A phenylalanine near the C-terminus of Immunity protein 74, from Pseudomonadota, offers a binder an aromatic ring to pack against. It sits on a strand, in a site that also includes leucines from the target's helices and many acidic side chains.

The target sequence, possibly one domain of the protein: MARRGVGVEVEITEGAIRVRSAGRVLTIANAPPPPDVEEDIDFYVLLDEIAHWDAPDDDQEIEVAELQKILEAIERQVEKHGLNIVFE

The starting design, a 90-residue minibinder: NNEELRRELERMIEFLRSVLESLERAPPPHLSSSIIIKLYIMKRYAKKERKKNEEFRELLEEIIELAERIFELYKEKRREARRERRRRQQ

This is the structural model for those sequences.
Amino acid sequence: MARRGVGVEVEITEGAIRVRSAGRVLTIANAPPPPDVEEDIDFYVLLDEIAHWDAPDDDQEIEVAELQKILEAIERQVEKHGLNIVFE
Amino acid sequence: NNEELRRELERMIEFLRSVLESLERAPPPHLSSSIIIKLYIMKRYAKKERKKNEEFRELLEEIIELAERIFELYKEKRREARRERRRRQQ
């Protein structure tokens, strides 16, 4: 039994991480860190805000297996570029 | 295979309990992004699976509860650590 492969493309900018997968787009905003954080954080992700794809697919929840692939791809891109990312 | 799934769920619970226990020690550990992601994925998986798997509903509910407790406790511990640093600097 063969499953279709899903390529995950990740683009990181100062204000957002944009993910493209299977013709759908997810935009993850760089959230402001708590005001008392002294660490040098390049990107702050609020995990509970990642639930649905961007319009026009915004009525669709992101499937758990796809979400895992997305987050792992983001980690790889962050490590590749030497960025400091925090997930909360 | 129900026996394989049961073992996997029990391993998840053991892992979650271990993380929760570590956070109650002083000083609490820093959790890597890989661990945070793993916790989040476990929570999302258990929430989805609970909707369709009555046989393991109790195990799945425990996974959700433990993961939520870990996230809340970790957030508290990080906030406390930041406040303590500020007090020492005054």
């Amino acid at each position: 039994m063969a499953r279709r492969g899903v390529g995950v493309e990740v683009e990181i900018t100062e204000g957002a991480i944009r993910v493209r997968s299977a013709g759908r787009v997810l935009t993850i905003a760089n959230a402001p860190p708590p005001p008392d954080v002294e660490e040098d954080i390049d990107f702050y992700v609020l995990l509970d805000e990642i639930a649905h794809w961007d319009a026009p697919d915004d009525d669709q929840e992101i499937e758990v297996a796809e979400l895992q692939k997305i987050l792992e791809a983001i980690e790889r891109q962050v490590e590749k570029h030497g960025l400091n990312i925090v997930f909360e | 295979n129900n026996e394989e799934l049961r073992r996997e769920l029990e391993r998840m619970i053991e892992f979650l309990r271990s993380v929760l226990e570590s956070l109650e020690r002083a000083p609490p550990p820093h959790l890597s992004s890989s661990i945070i992601i793993k916790l989040y994925i476990m929570k999302r998986y258990a929430k989805k699976e609970r909707k369709k798997n009555e046989e393991f509903r109790e195990l799945l509910e425990e996974i959700i509860e433990l993961a939520e407790r870990i996230f809340e406790l970790y957030k508290e511990k990080r906030r406390e650590a930041r406040r303590e640093r500020r007090r020492r600097q005054q």

The binder's helix 2 lies across target F87, L47, L67 and L71, while its helix 3 reaches the acidic loop around target D36. All structures and effects described here are computed, by evaluating the interface of a predicted complex, rather than measured. Each mutant is made from the best design so far and compared with it.

## Mutant 1: Q89H

Binder Q89, at the end of helix 3, only grazes target E38. Histidine is predicted to make no real difference and is not kept. It finds no steady partner, suggesting that this peripheral contact counts for little.

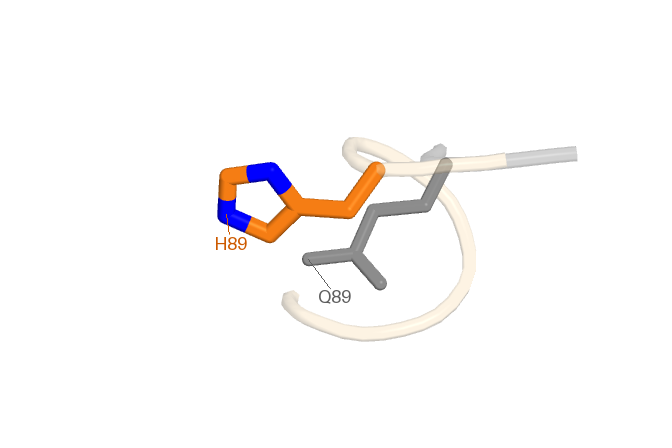
Q89H, with the old binder laid onto the new pose, the old side chain gray and the new one orange; target residues, blue in close-ups, are too distant to appear. Throughout, dashed lines are the polar contacts of just the one model drawn; the text follows the consensus of the predictions, so the two can differ.

## Mutant 2: S34F

In helix 2, binder S34 hydrogen-bonds to target E75 through both its backbone and its side chain. The calculation disfavors phenylalanine, so serine stays. The ring hardly meets E75, and binder R78 loses its salt bridge to target E39. A small hydroxyl probably suits the carboxylate better than a bulky ring with no donor.

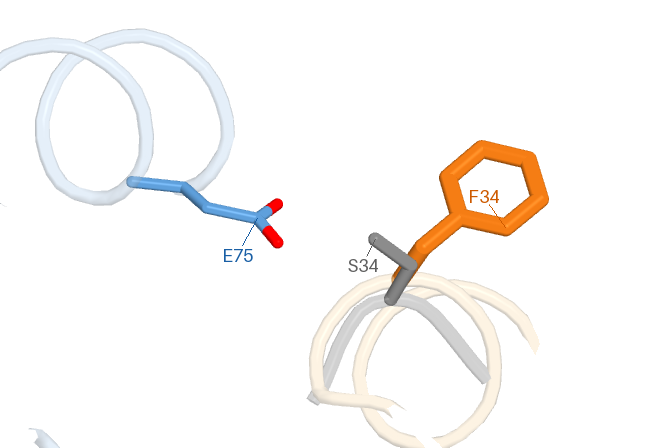
S34F beside target E75.

## Mutant 3: K48Q

Binder K48, further along helix 2, forms a salt bridge with target E63. Glutamine is predicted to be tolerated, without a gain, and is set aside. It rests against target V64, while binder Y40 loses target L71 and binder R78 loses target E39. The original charge pair seems replaceable.

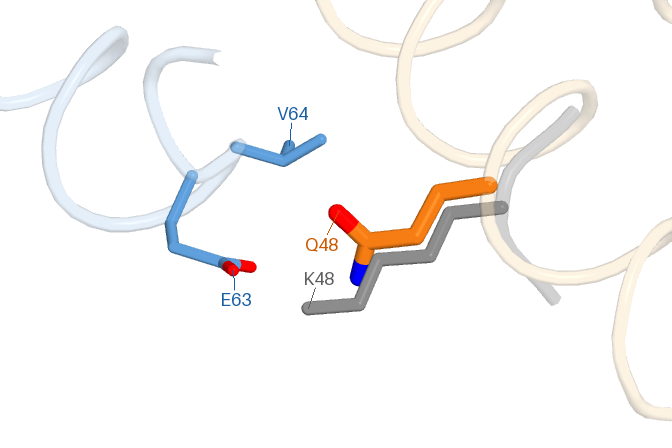
K48Q with target E63 and V64.

## Mutant 4: S33K

Binder S33, in helix 2, lies against target F87. Lysine is predicted to destabilize the complex and is dropped. It touches target I85 as well as F87, but placing a charge beside these nonpolar residues may cost more than the added packing returns.

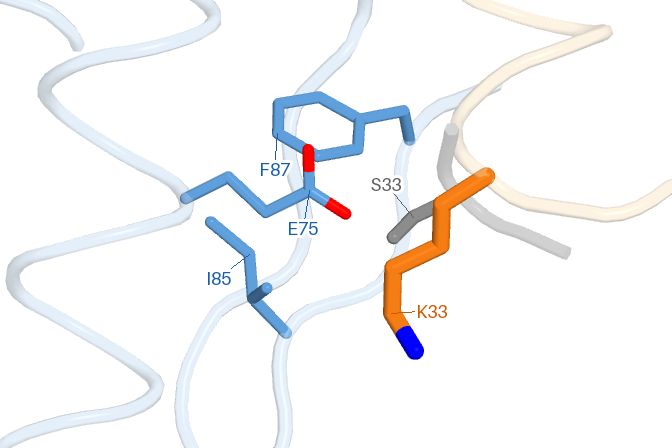
S33K with target E75, I85 and F87.

## Mutant 5: S34R/R82N

Binder S34 hydrogen-bonds to target E75, while R82, in binder helix 3, packs against target D36 and V37 and pairs with the charge of D36. Together the mutations are neutral in the calculation, and neither is kept.

R34 retains the backbone bond to E75. N82 touches D36 and bonds to its backbone, and binder R86 gains contact with target E38. Gains may offset losses, but the two mutations cannot be judged separately.

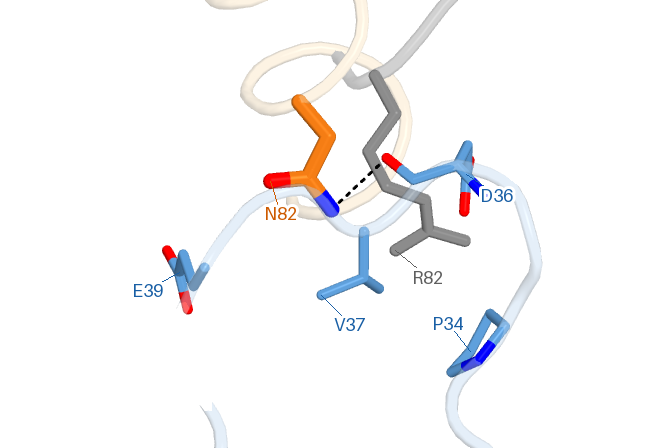
R82N with target P34, D36, V37 and E39.

## Mutant 6: S33L

Leucine now replaces binder S33, the serine against target F87. The result is a predicted gain, and this becomes the best design so far.

L33 packs against target E75 as well as F87, although binder Y40 loses its contact with target L71 and its bond to the backbone of target I50. Since lysine also added a contact yet fared worse, the benefit probably comes from uncharged, hydrophobic bulk beside the ring.

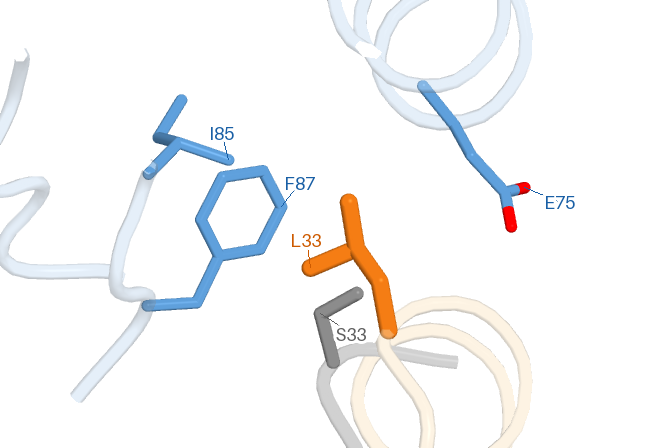
S33L with target E75, I85 and F87.

## Mutant 7: N2L/L39I

Neither binder N2, in helix 1, nor binder L39, in helix 2, has a steady target contact. The pair of mutations is favored by the calculation, and both are carried forward with S33L.

The new residues also stay clear of the target, but neighboring binder Y40 gains a hydrogen bond to target D48. A subtle change in the binder's own packing is possible, though the contacts do not show which mutation matters.

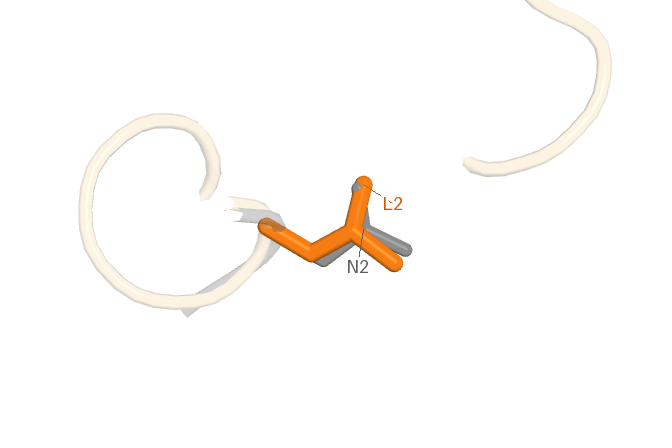
N2L, with no target residue near enough to draw.

## Mutant 8: Q89R

In the best design so far, binder Q89 has no lasting contact with the target. Arginine leaves predicted stability about the same and is not adopted. It forms a salt bridge with target E38, while binder R44 loses a bond to the backbone of target I62. Charge pairs at a helix end often add little, because water competes for them.

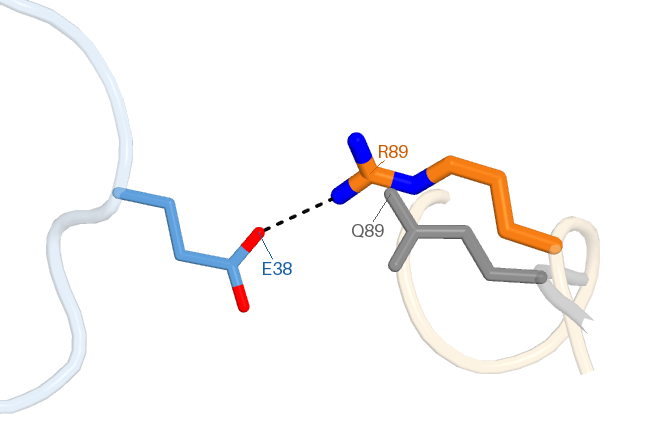
Q89R beside target E38.

## Mutant 9: Y40H

Binder Y40, midway along helix 2, packs against target L47 and L67 and hydrogen-bonds to target D48 and the L47 backbone. Histidine is predicted to stabilize the complex and joins the best design so far.

H40 keeps only the packing against L47. Binder R44 now bonds to the L47 backbone and gives up that of target I62. The smaller ring may make room for the arginine, so a mutation has to be read together with its neighbors.

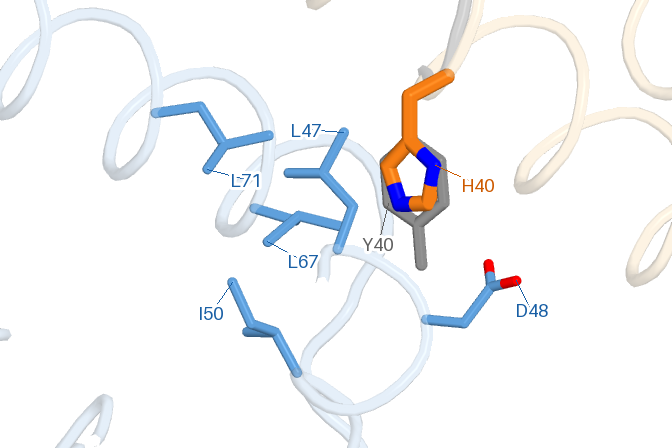
Y40H among target L47, D48, I50, L67 and L71.

## Mutant 10: R85K

Binder R85, in helix 3, has no steady partner on the target. The calculation is indifferent to lysine, and arginine remains. K85 makes no lasting contact either, and preserves the charge, so little is likely to change.

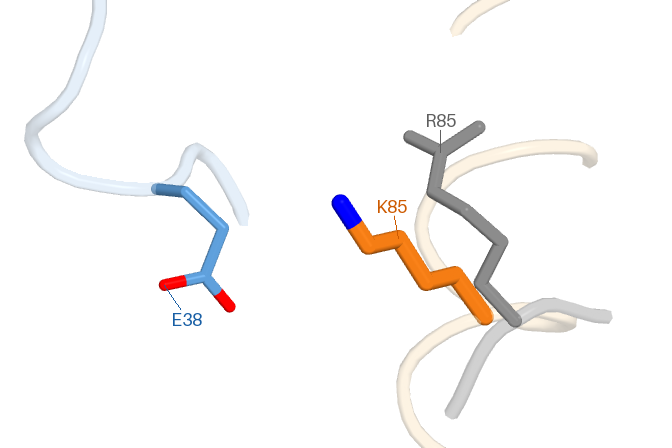
R85K near target E38.

## Mutant 11: R86A

Binder R86, next along the helix, hydrogen-bonds to the backbone of target D36. Trimming it to alanine brings neither a predicted gain nor a loss, and the mutation is left behind. The contact disappears, which suggests that it is dispensable.

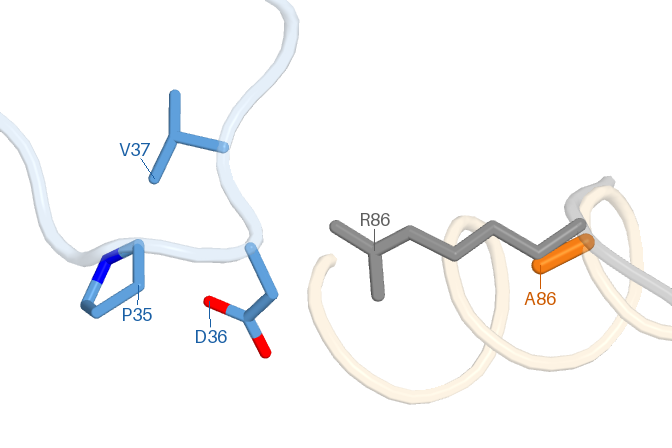
R86A with target P35, D36 and V37.

## Mutant 12: K51V

Binder K51 sits in helix 2 without consistently touching the target. Valine is predicted to be tolerated but offers no advantage, so lysine stays. V51 also lacks a partner, as expected for a position outside the interface.

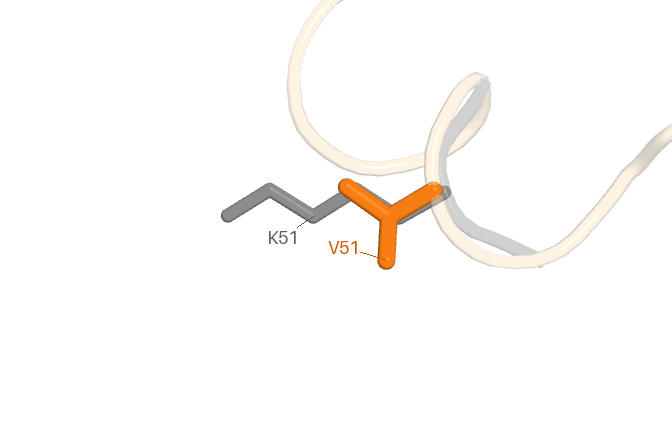
K51V, with no target residue within drawing range.

## Mutant 13: I41N/Y45M

In helix 2, binder I41 packs against target L67 and Q68, and binder Y45 just brushes target V64. The predicted loss is large, and both mutations are discarded.

The binder can no longer be placed with confidence, so its new contacts cannot be read. A polar asparagine facing L67 is a plausible cause, but Y45M may share the blame.

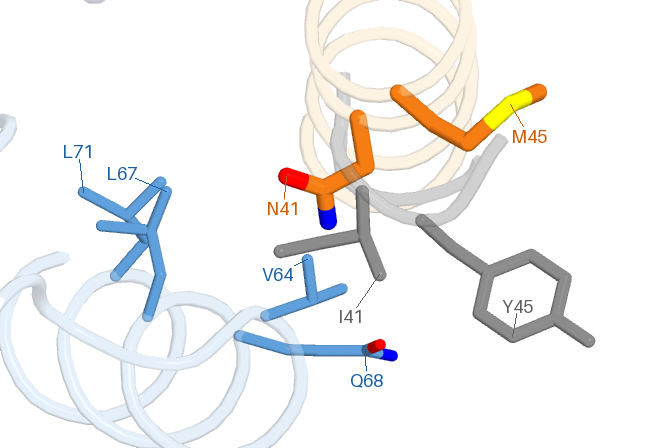
I41N/Y45M with target V64, L67, Q68 and L71.

## Mutant 14: I36F

Binder I36, in helix 2, now makes only glancing contact with target L47 and F87. Phenylalanine is predicted to be damaging and is rejected. It packs against both, but binder R78 loses a salt bridge to target E88, and binder R82 loses contact with target V37. The larger ring may disturb the seating of helix 3.

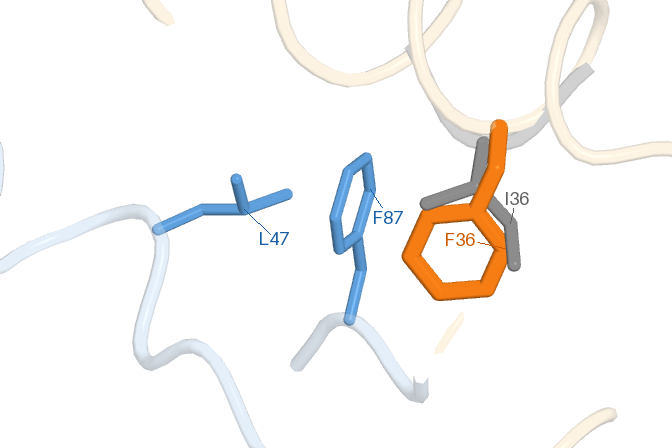
I36F with target L47 and F87.

## Mutant 15: I41M

Binder I41, against target L67 and Q68, is changed alone this time. The calculation disfavors methionine, and isoleucine is retained. M41 keeps both contacts and adds target V64, yet binder R78 parts from target V86 and E88. Being hydrophobic is apparently not enough here: a compact, branched shape may fit better than a long, flexible one.

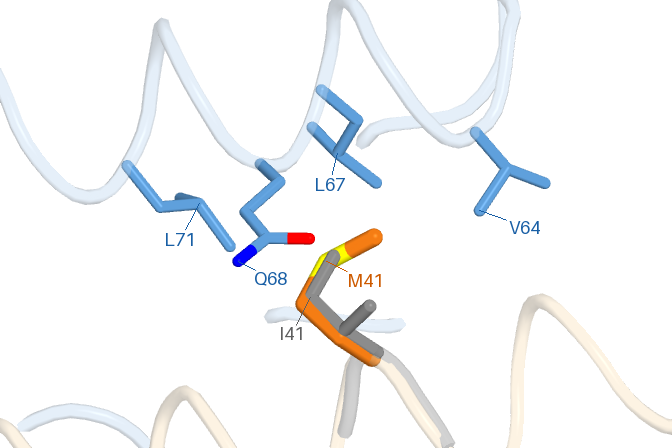
I41M with target V64, L67, Q68 and L71.

## Mutant 16: R82M

Binder R82 lies along target D36, V37 and E38, holding D36 by a salt bridge and a bond to its backbone. Predicted stability hardly moves with methionine, which is not kept. M82 touches only E38, and binder R78 shifts its packing from target V86 to E88. Binder R83 takes up a salt bridge with D36, perhaps compensating for the missing arginine.

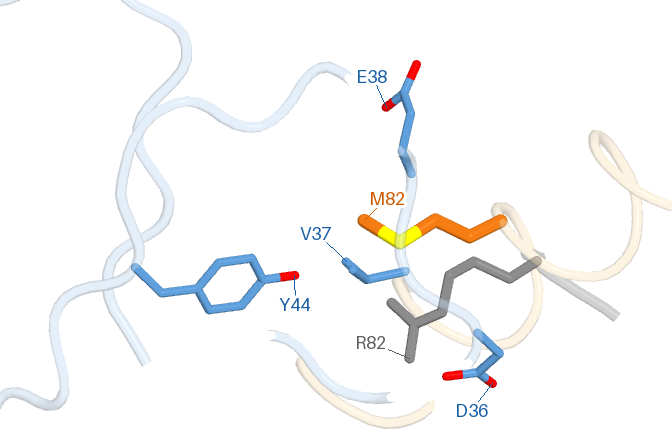
R82M with target D36, V37, E38 and Y44.

## Mutant 17: R44K

Binder R44, in helix 2, bonds to the backbones of target L47 and I50 and packs against target V64 and L67. Lysine comes out about even in the calculation, so arginine stays. K44 retains only the L67 contact. The contacts do not explain this tolerance, which cautions against crediting R44's bonds for the Y40H gain.

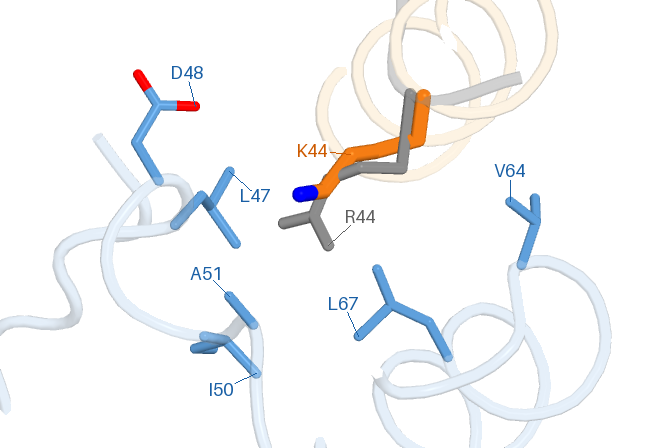
R44K among target L47, D48, I50, A51, V64 and L67.

## The resulting design

The best design overall is N2L/S33L/L39I/Y40H, with a large predicted gain over the start and a confidently modelled interface.

Its sequence: NLEELRRELERMIEFLRSVLESLERAPPPHLSLSIIIKIHIMKRYAKKERKKNEEFRELLEEIIELAERIFELYKEKRREARRERRRRQQ

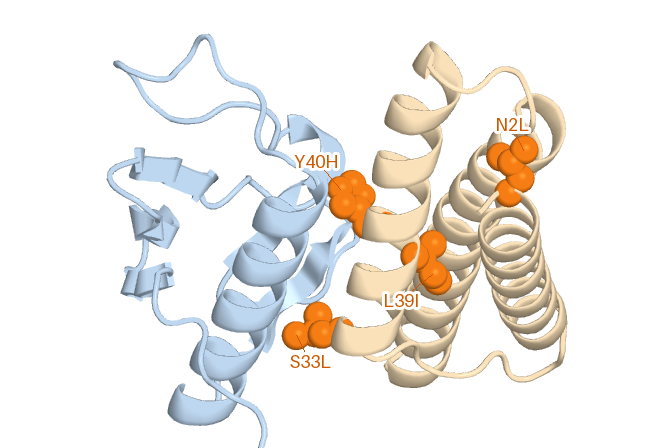
The whole final complex, with the target pale blue, the binder pale orange and the side chains that differ from the start as orange spheres.

The predictions favor a closely fitted, largely hydrophobic face on binder helix 2. Position 33 does best with leucine against target I85 and F87. Binder I37, never varied, covers target L71, E75 and F87, and binder I41 meets target L67 and Q68. Histidine is preferred to tyrosine at position 40, beside target L47, and serine at 34 supplies hydrogen bonds to target E75.

Around this core, basic binder residues meet the target's acids: K43 pairs with target D48, R78 with target E88, and R79 and R82 with target D36. The substitutions tried at binder positions 44, 48, 82 and 86 are predicted to be tolerated, and an extra salt bridge from position 89 brings no computed benefit.

The predictions argue against lysine at binder position 33, phenylalanine at 34 or 36, methionine at 41 and, most strongly, the I41N/Y45M pair. Several of these add local contacts, so a side chain's shape and polarity appear to matter more than how much of the target it touches.